Student: The site on this target is awkward chemically. Greasy surface, which wants nonpolar side chains, lies right beside acidic and basic residues, which want charged or polar partners. A small two-helix binder has to serve both. The target is a WH2 domain-containing protein from Agaricomycetes, and these are the two chains.
Target sequence: MPSKLAFLQALIIELGLYTSMPSLPNSLRAAKAVLKSQVFLNVRDYLAVRQQGVDALREVMHPSRSALMREIRGGKKAPRKTVKDRGLDVLLVTCYR
Starting binder: SEDFSLEELKEILIRVKRSKRRAMPKPGKTASPSRVAKMKEEYNEVIKELSKEIKKEKKKELQ

Structure prediction before any mutation:
Amino acid sequence: MPSKLAFLQALIIELGLYTSMPSLPNSLRAAKAVLKSQVFLNVRDYLAVRQQGVDALREVMHPSRSALMREIRGGKKAPRKTVKDRGLDVLLVTCYR
Amino acid sequence: SEDFSLEELKEILIRVKRSKRRAMPKPGKTASPSRVAKMKEEYNEVIKELSKEIKKEKKKELQ
């Protein structure tokens, strides 16, 4: 469990969000809230481009939750088990199913 | 459906360390020393936990 918080904090840093925050969230709940409110990123795209860096990640981010949902409803989604196994379920949208 | 690989964890750690270096203010440009100290502490805790996970994954790969 402690590594789970550190992973979410690392994800916040990797996505370039920490520079606009007064502090890193210090609980799983707070870290998840930051990611869910500010990051509209298909997990398929994150997994495909994360090794190319922050600039590549910015190009695949959606401007809104609605835009992301439109893509997911069109069938572009990662398997739920793969998402959970990699601890990326925080990026899932509640309408995913 | 495996945990993060050793290589994935190493890449995350490198990116966090790079972010820490780039975020450190130059002397005379910092808003406050206590804020810089807090930022260093938060980065160091993330780095510590990622390093612990890397050691755990190295043990698995020695099997």

Tutor: On the target, Phe7, Ala10, Ile13 and Tyr18 offer the greasy surface, while Glu14, Arg50, Arg58 and Arg86 bring the charge. Bear in mind that every structure and every binding verdict here is computed; none was measured. The starting binder is our first reference, and a design replaces it only if it is predicted to do better.

Student: Start on helix 2 of the binder. Is the Glu53Ala design worse at binding the target than the reference?

Tutor: No, it is predicted to be better, and it becomes the reference. Glu53 only grazes the target's Ser3, whereas Ala53 rests on the target's Pro2. Leu50 now meets Pro2 too, and Phe4 reaches Met1. A small nonpolar side chain probably suits this greasy end better than a charged one.

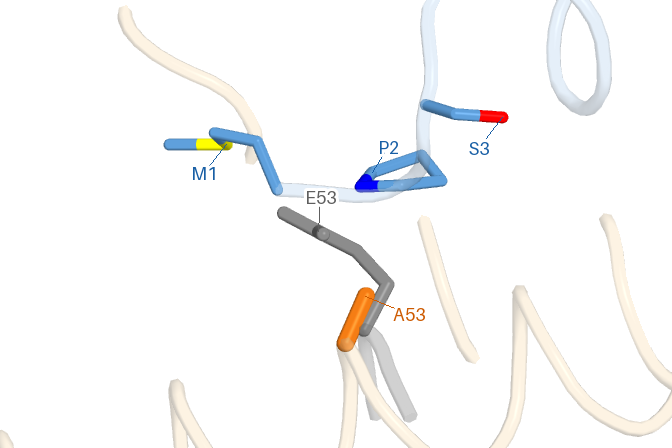
Glu53Ala, with the old side chain in gray, the new one in orange and the target's Met1, Pro2 and Ser3 in blue. Throughout, dashed lines are the polar contacts of just the one model drawn; the text follows the consensus of the predictions, so the two can differ.

Student: Would Tyr43Met, also on helix 2, damage the interface?

Tutor: No, it likely benefits binding, so Met43 is carried forward. Both side chains pack against the target's Ile13 and Tyr18, so flexible, nonpolar methionine seems to fill the place well. Elsewhere, the binder's Arg18 and Ser19 gain hydrogen bonds to the backbone of Gln51 and Glu14, while Glu8 loses its salt bridge with Arg86.

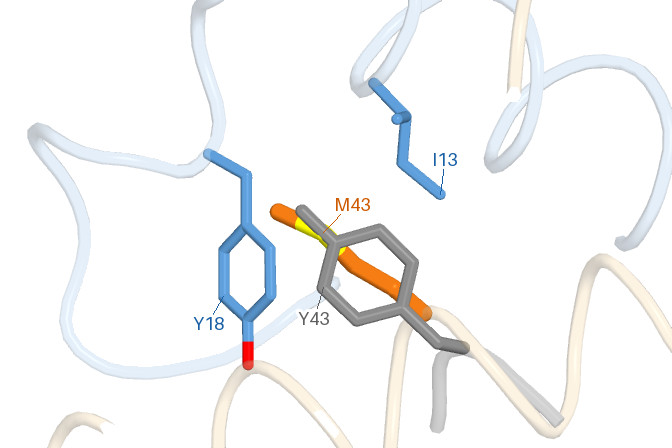
Tyr43Met beside the target's Ile13 and Tyr18.

Student: Does Leu9Ile, on helix 1, gain or lose affinity compared with the reference?

Tutor: It is predicted to lose a great deal, and the reference stands. Leu9 packs against the target's Pro2, but the variant cannot be placed with confidence, so there are no new contacts to compare. Isoleucine is equally greasy, so the difference may lie in its branched shape.

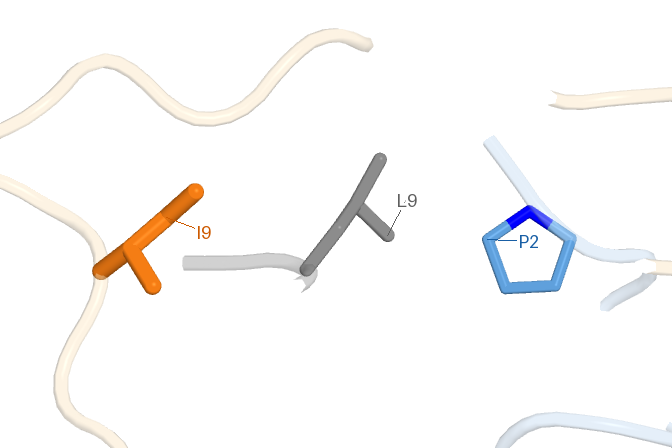
Leu9Ile, laid onto the earlier design's pose, near the target's Pro2.

Student: Does Glu42Leu, on helix 2, weaken or strengthen the association?

Tutor: It is predicted to weaken it severely, so Glu42 stays. Glu42 hydrogen-bonds to the target's Tyr18 and to the backbone of Leu24, and packs on Tyr18, Ser23 and Leu24. Leu42 touches only Ser23 and Leu24. A nonpolar side chain cannot make those hydrogen bonds, which probably costs more than the salt bridge Glu8 regains with Arg86.

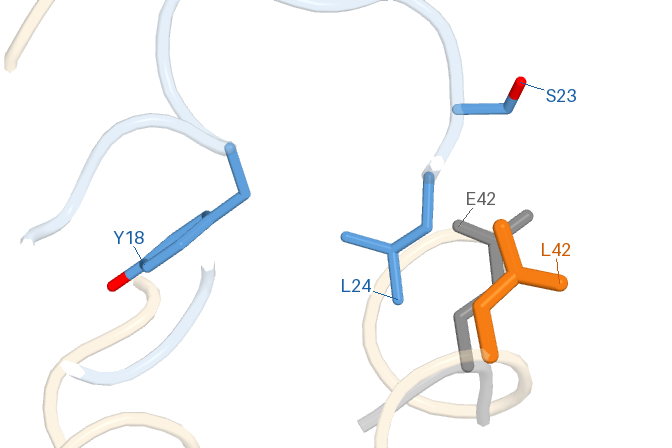
Glu42Leu beside the target's Tyr18, Ser23 and Leu24.

Student: Take four substitutions together: Phe4Tyr in the N-terminal loop, and Arg35Met, Lys38Val and Met39Phe on helix 2. Do they weaken the interaction?

Tutor: Yes, the predicted interaction is far weaker, and none is kept. In the reference, Phe4 packs on the target's Met1, Phe7 and Arg86, and Met39 on Tyr18 and Thr19. Arg35 hydrogen-bonds to the backbone of Tyr18, Met21 and Pro22, and Lys38 to that of Pro22. The variant has no trustworthy placement. Methionine and valine cannot replace those hydrogen bonds, but the blame cannot be divided among the four.

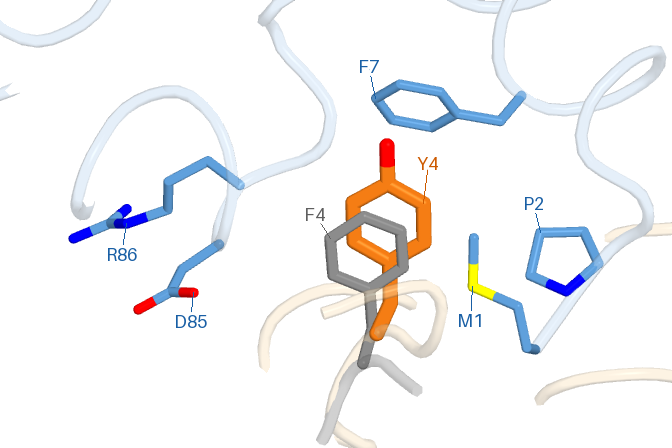
Phe4Tyr, laid onto the earlier design's pose, near the target's Met1, Pro2, Phe7, Asp85 and Arg86.

Student: Back to position 42, with a polar replacement. Is Glu42Gln predicted to improve on the reference?

Tutor: No, it is predicted to be a large step backward, and Glu42 remains. Gln42 keeps the hydrogen bond to the backbone of the target's Leu24 and adds one to Asn26, but loses its contacts with Tyr18. Glutamine is polar but uncharged, so polarity alone seems insufficient here. The contacts only partly explain so large a drop.

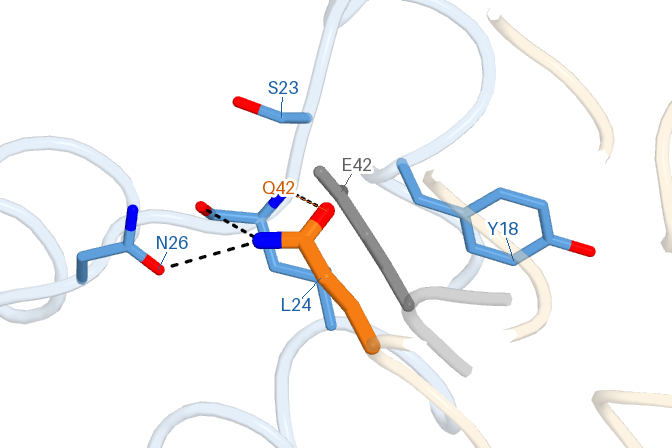
Glu42Gln beside the target's Tyr18, Ser23, Leu24 and Asn26.

Student: Now helix 1. Is the Arg15Leu design worse at binding than the reference?

Tutor: Yes, it is predicted to be worse, so Arg15 stays. Arg15 packs on the target's Glu14 and Arg50 and forms a salt bridge with Glu14, though it sits near the like charge of Arg50. Leu15 keeps the packing but not the salt bridge. That lost attraction probably outweighs the relief from repulsion.

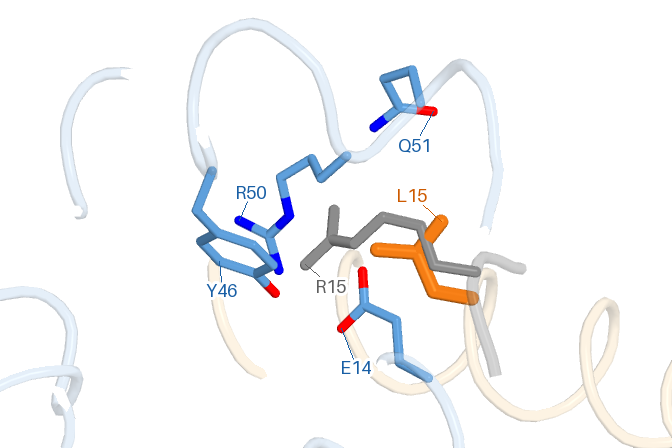
Arg15Leu beside the target's Glu14, Tyr46, Arg50 and Gln51.

Student: Would Glu2Val in the loop, with Glu11Asp and Lys26Glu on helix 1, damage the interface?

Tutor: No, binding likely benefits, and all three enter the reference. Glu2 hardly meets the target's Met1, while Val2 packs on Asp85 and Gly87. Position 11 has only slight contact before and after, and position 26 has no steady contact either way. Losing the negative charge at position 2, near Asp85, may help, but the three substitutions are not separated.

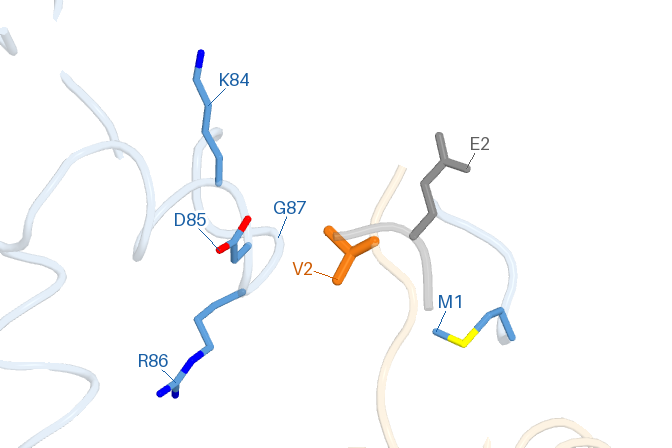
Glu2Val beside the target's Met1, Lys84, Asp85, Arg86 and Gly87.

Student: Combine Arg22Gln and Gly28Pro on helix 1 with Met39Ile on helix 2. Is affinity gained or lost?

Tutor: It is predicted to be lost, and the reference is unchanged. Gln22 gives up a salt bridge with the target's Asp55 but hydrogen-bonds to the backbone of Val54. Position 28 has no steady contact. Ile39 keeps Tyr18 and adds Pro22 and Ser23, yet Arg35 and Lys38 lose their hydrogen bonds to the backbone of Pro22. Those losses may matter, but no single substitution can be blamed.

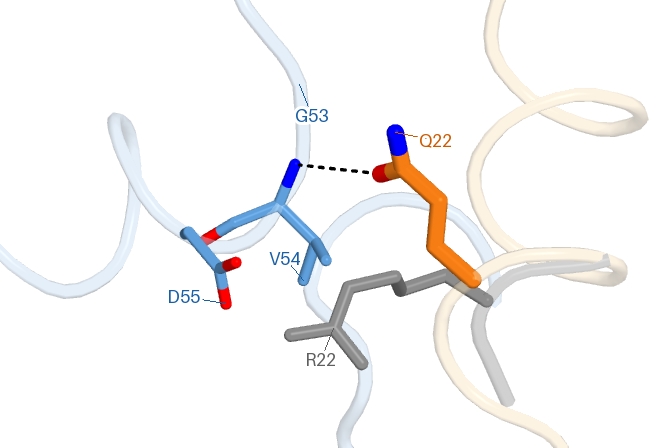
Arg22Gln beside the target's Gly53, Val54 and Asp55.

Student: Does Val46Tyr, on helix 2, weaken or strengthen the association?

Tutor: It is predicted to weaken it severely, so Val46 stays. Val46 packs on the target's Gln9, Ala10 and Ile13. The tyrosine variant has no reliable placement; its ring is probably too large for a spot that valine fills.

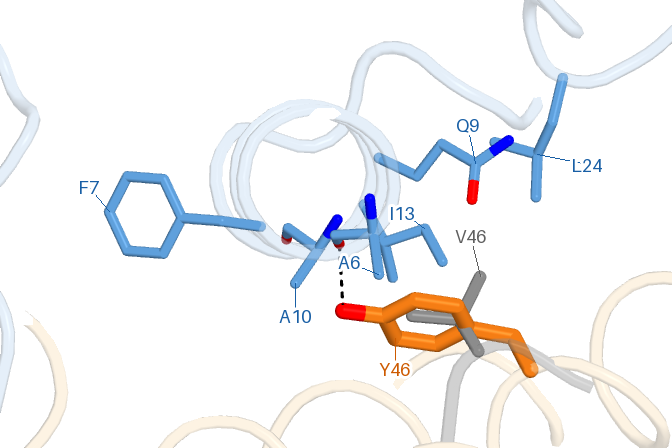
Val46Tyr, laid among the target's Ala6, Phe7, Gln9, Ala10, Ile13 and Leu24.

Student: Do Arg15Gln and Arg22Trp on helix 1, with Ala53Leu on helix 2, weaken the interaction together?

Tutor: Yes, by a wide margin in the prediction, and none is adopted. Gln15 still packs on the target's Glu14 but loses the salt bridge. Trp22 has no steady contact, where Arg22 had packed on Val54 and bridged to Asp55. Leu53 leaves Met1 and Pro2 for Ser3. Two charge pairings vanish, a likely but unseparated cause.

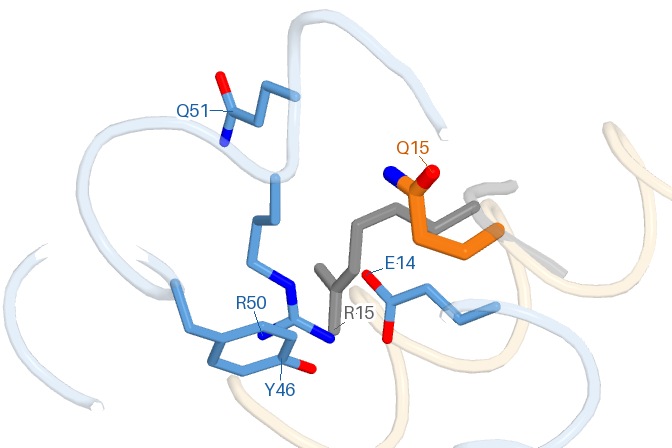
Arg15Gln beside the target's Glu14, Tyr46, Arg50 and Gln51.

Student: Is Met39Leu, on its own, predicted to improve on the reference?

Tutor: No, it is predicted to be a step backward, so Met39 stays. Both side chains pack on the target's Tyr18. Arg35 and Lys38 again lose hydrogen bonds to the backbone of Pro22, although Arg35 gains one to that of Tyr18. Leucine is less flexible than methionine, which may matter, but the contacts leave the result partly unexplained.

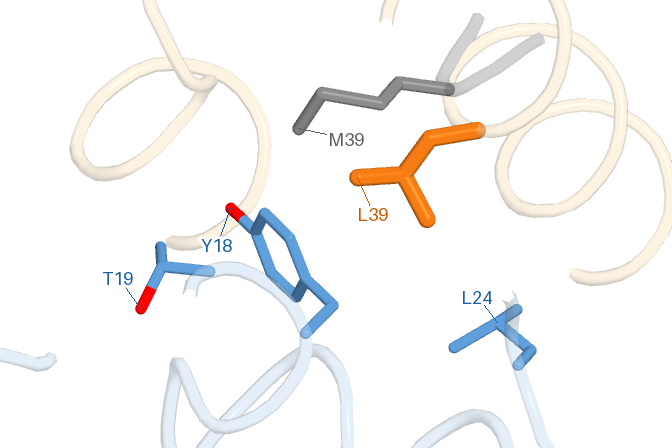
Met39Leu beside the target's Tyr18, Thr19 and Leu24.

Student: Is the design with Phe4Trp in the loop, Ser19Arg on helix 1 and Glu57Trp on helix 2 worse at binding than the reference?

Tutor: Yes, it is predicted to be far worse, and the reference holds. Trp4 keeps the target's Arg86 and adds Gly87, but loses Met1, Pro2 and Phe7. Arg19 swaps Glu14 for Val54 and comes near the like charge of Arg58. Trp57 does gain packing on Met1. The larger ring at position 4 and the repulsion at 19 are both plausible causes.

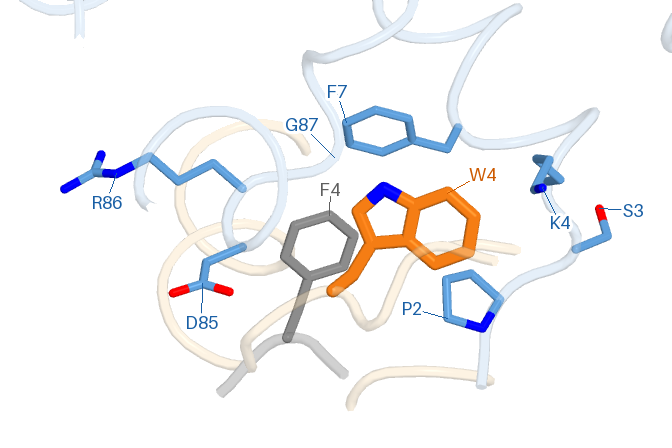
Phe4Trp beside the target's Pro2, Ser3, Lys4, Phe7, Asp85, Arg86 and Gly87.

Student: Would Ile54Val, on helix 2, damage the interface?

Tutor: No, binding likely holds at about the same level, so the reference is kept. Neither side chain has steady contact with the target, and losing a little nonpolar bulk there appears to change little.

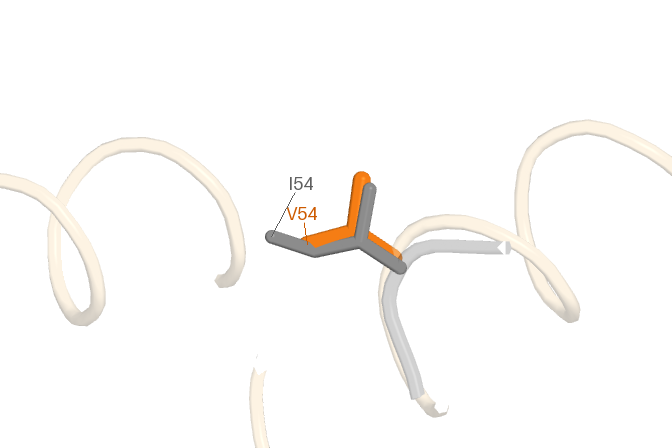
Ile54Val, with no target residue close enough to be drawn.

Student: Now Asp3Glu in the loop, with Asp11Glu, Arg15Glu and Arg18Gln on helix 1. Is affinity gained or lost?

Tutor: A large loss is predicted, and all four are dropped. Glu3 and Glu11 make only slight contacts. Glu15 replaces a salt bridge to the target's Glu14 with a like charge beside it, and Gln18 loses Arg18's hydrogen bond to the backbone of Gln51. Repulsion at position 15 is a likely contributor, though not an isolated one.

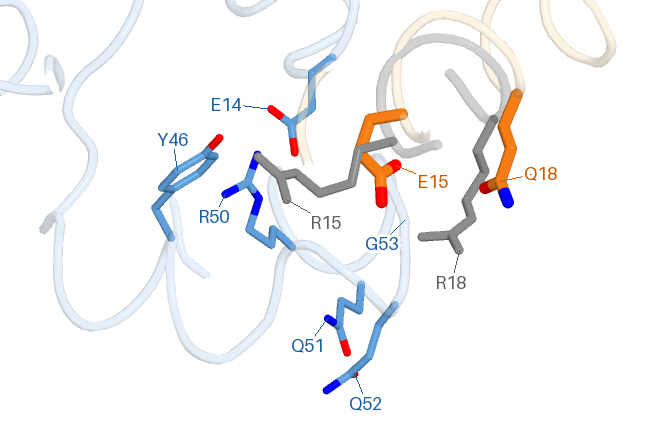
Arg15Glu and Arg18Gln beside the target's Glu14, Tyr46, Arg50, Gln51, Gln52 and Gly53.

Student: Put Val16Thr, Ser19Gly, Arg22Gln and Pro27Leu together on helix 1. Is the association weaker or stronger?

Tutor: It is predicted to be stronger, and all four join the reference. Thr16 still packs on the target's Ala10 and Ile13. Gly19 keeps only light contact, giving up Ser19's hydrogen bond to the backbone of Glu14. Gln22 trades the Asp55 salt bridge for a hydrogen bond to the backbone of Val54. Leu27 packs on Tyr18, which Pro27 did not touch, and Glu26 now bridges to Arg58. The added nonpolar and charged contacts may outweigh the losses, but the credit is shared.

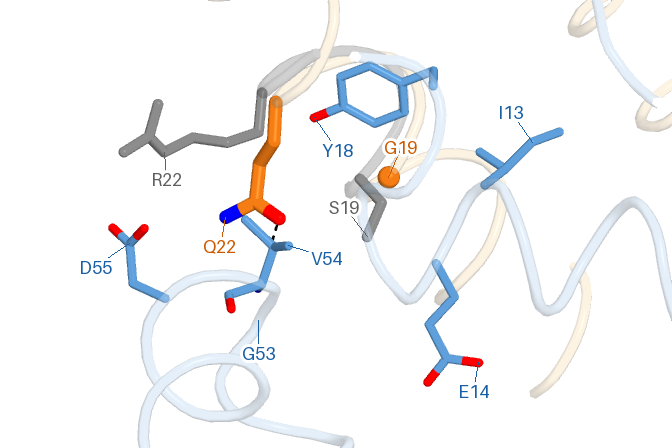
Ser19Gly and Arg22Gln beside the target's Ile13, Glu14, Tyr18, Gly53, Val54 and Asp55.

Student: Do Phe4Gln in the loop and Ile12Leu, Arg18Tyr and Leu27Phe on helix 1 weaken the interaction?

Tutor: Yes, the prediction is much weaker, and the reference stays. There, Phe4 packs on the target's Met1, Phe7 and Arg86, Ile12 on Phe7, and Leu27 on Tyr18. Arg18 hydrogen-bonds to the backbone of Arg50 and Gln51. The variant cannot be positioned dependably. Polar glutamine is a poor match for greasy Phe7, but the four effects are inseparable.

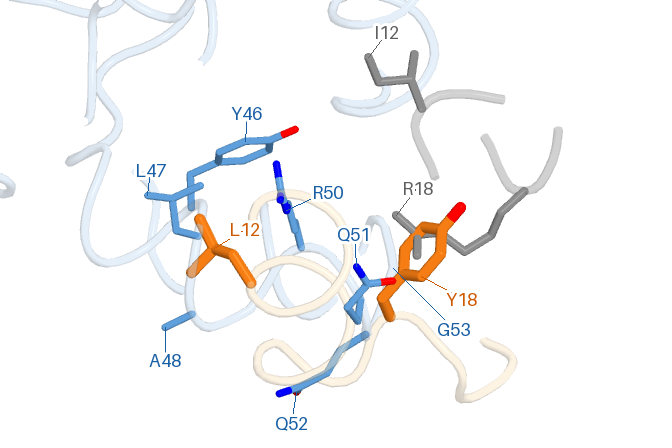
Ile12Leu and Arg18Tyr, laid near the target's Tyr46, Leu47, Ala48, Arg50, Gln51, Gln52 and Gly53.

Student: Is Arg15His predicted to improve on the reference?

Tutor: No, a step backward is predicted, and Arg15 is retained. His15 packs on the target's Glu14, Arg50 and Gln51, but loses the salt bridge with Glu14 and a hydrogen bond to Tyr46. Arg18 also loses its backbone hydrogen bonds. Histidine is mostly uncharged at neutral pH, so it probably answers Glu14 less well.

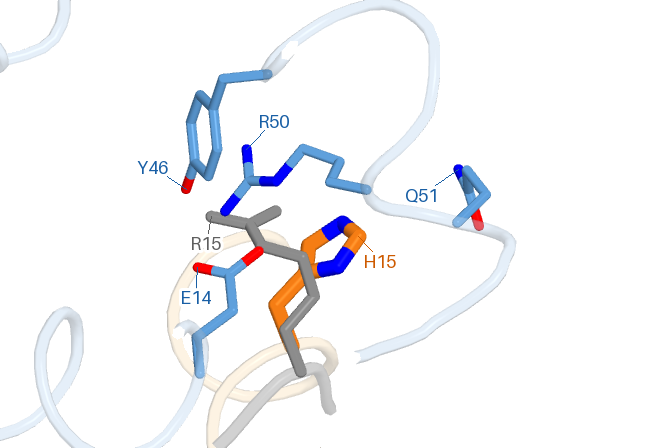
Arg15His beside the target's Glu14, Tyr46, Arg50 and Gln51.

Student: Is the Leu50Asn design, on helix 2, worse at binding than the reference?

Tutor: Yes, it is predicted to be far worse, so Leu50 stays. Leu50 packs on the target's Pro2, while the asparagine variant has no confident placement. A polar amide is probably a poor substitute for a greasy side chain here.

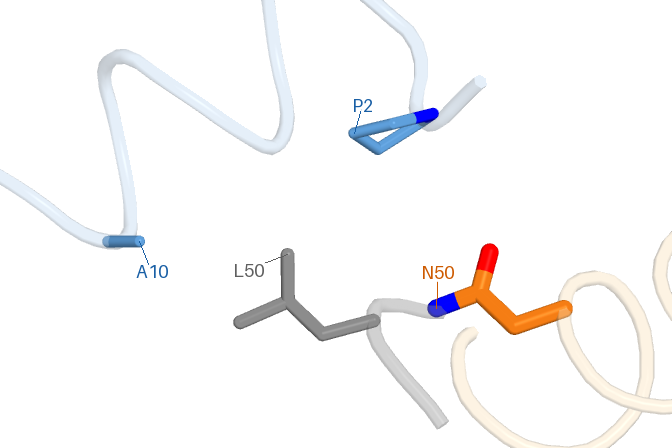
Leu50Asn, laid onto the earlier design's pose, near the target's Pro2 and Ala10.

Student: Which design ends up best?

Tutor: The one that took in Val16Thr, Ser19Gly, Arg22Gln and Pro27Leu, on top of Glu53Ala, Tyr43Met, Glu2Val, Glu11Asp and Lys26Glu. It is predicted to bind far better than the starting binder.
Final binder: SVDFSLEELKDILIRTKRGKRQAMPELGKTASPSRVAKMKEEMNEVIKELSKAIKKEKKKELQ

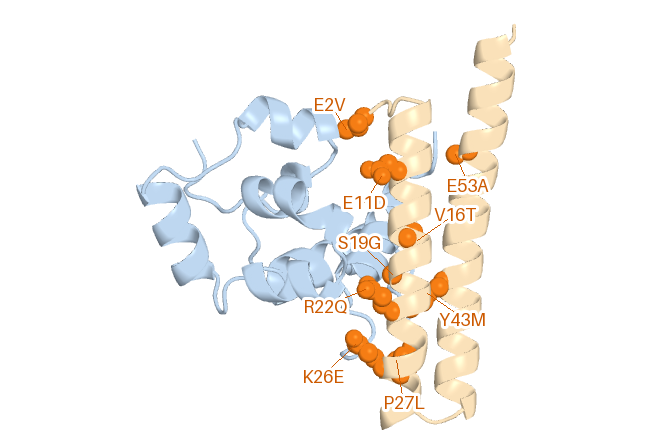
The whole final complex, with the target in pale blue, the binder in pale orange and the side chains that differ from the start as orange spheres.

Student: So what does this target want from a binder?

Tutor: The predictions favor nonpolar side chains of the right size over the greasy surface: Leu9, Leu50 and small Ala53 near the target's Met1 and Pro2, Val46 over Gln9, Ala10 and Ile13, and Met43 and Met39 around Tyr18. Phe4 looks valuable too, though its replacements were only tried in company.

Charge needs matching. Arg15 is best kept opposite Glu14, since leucine and histidine alone both do worse. Glu42 is best kept as well: leucine and glutamine both fail badly, although the final design keeps its hydrogen bond to the backbone of Leu24 without the one to Tyr18. Arg18 and Arg35 offer hydrogen bonds to the target's backbone, but their own worth is not isolated. Nor is that of Gln22, which appears in both a losing and a winning combination.

Avoid bulk at position 46, polarity at position 50 and a nonpolar side chain at position 42. Be wary of acid beside Glu14 or extra positive charge near Arg58, which are sensible cautions drawn from combined substitutions.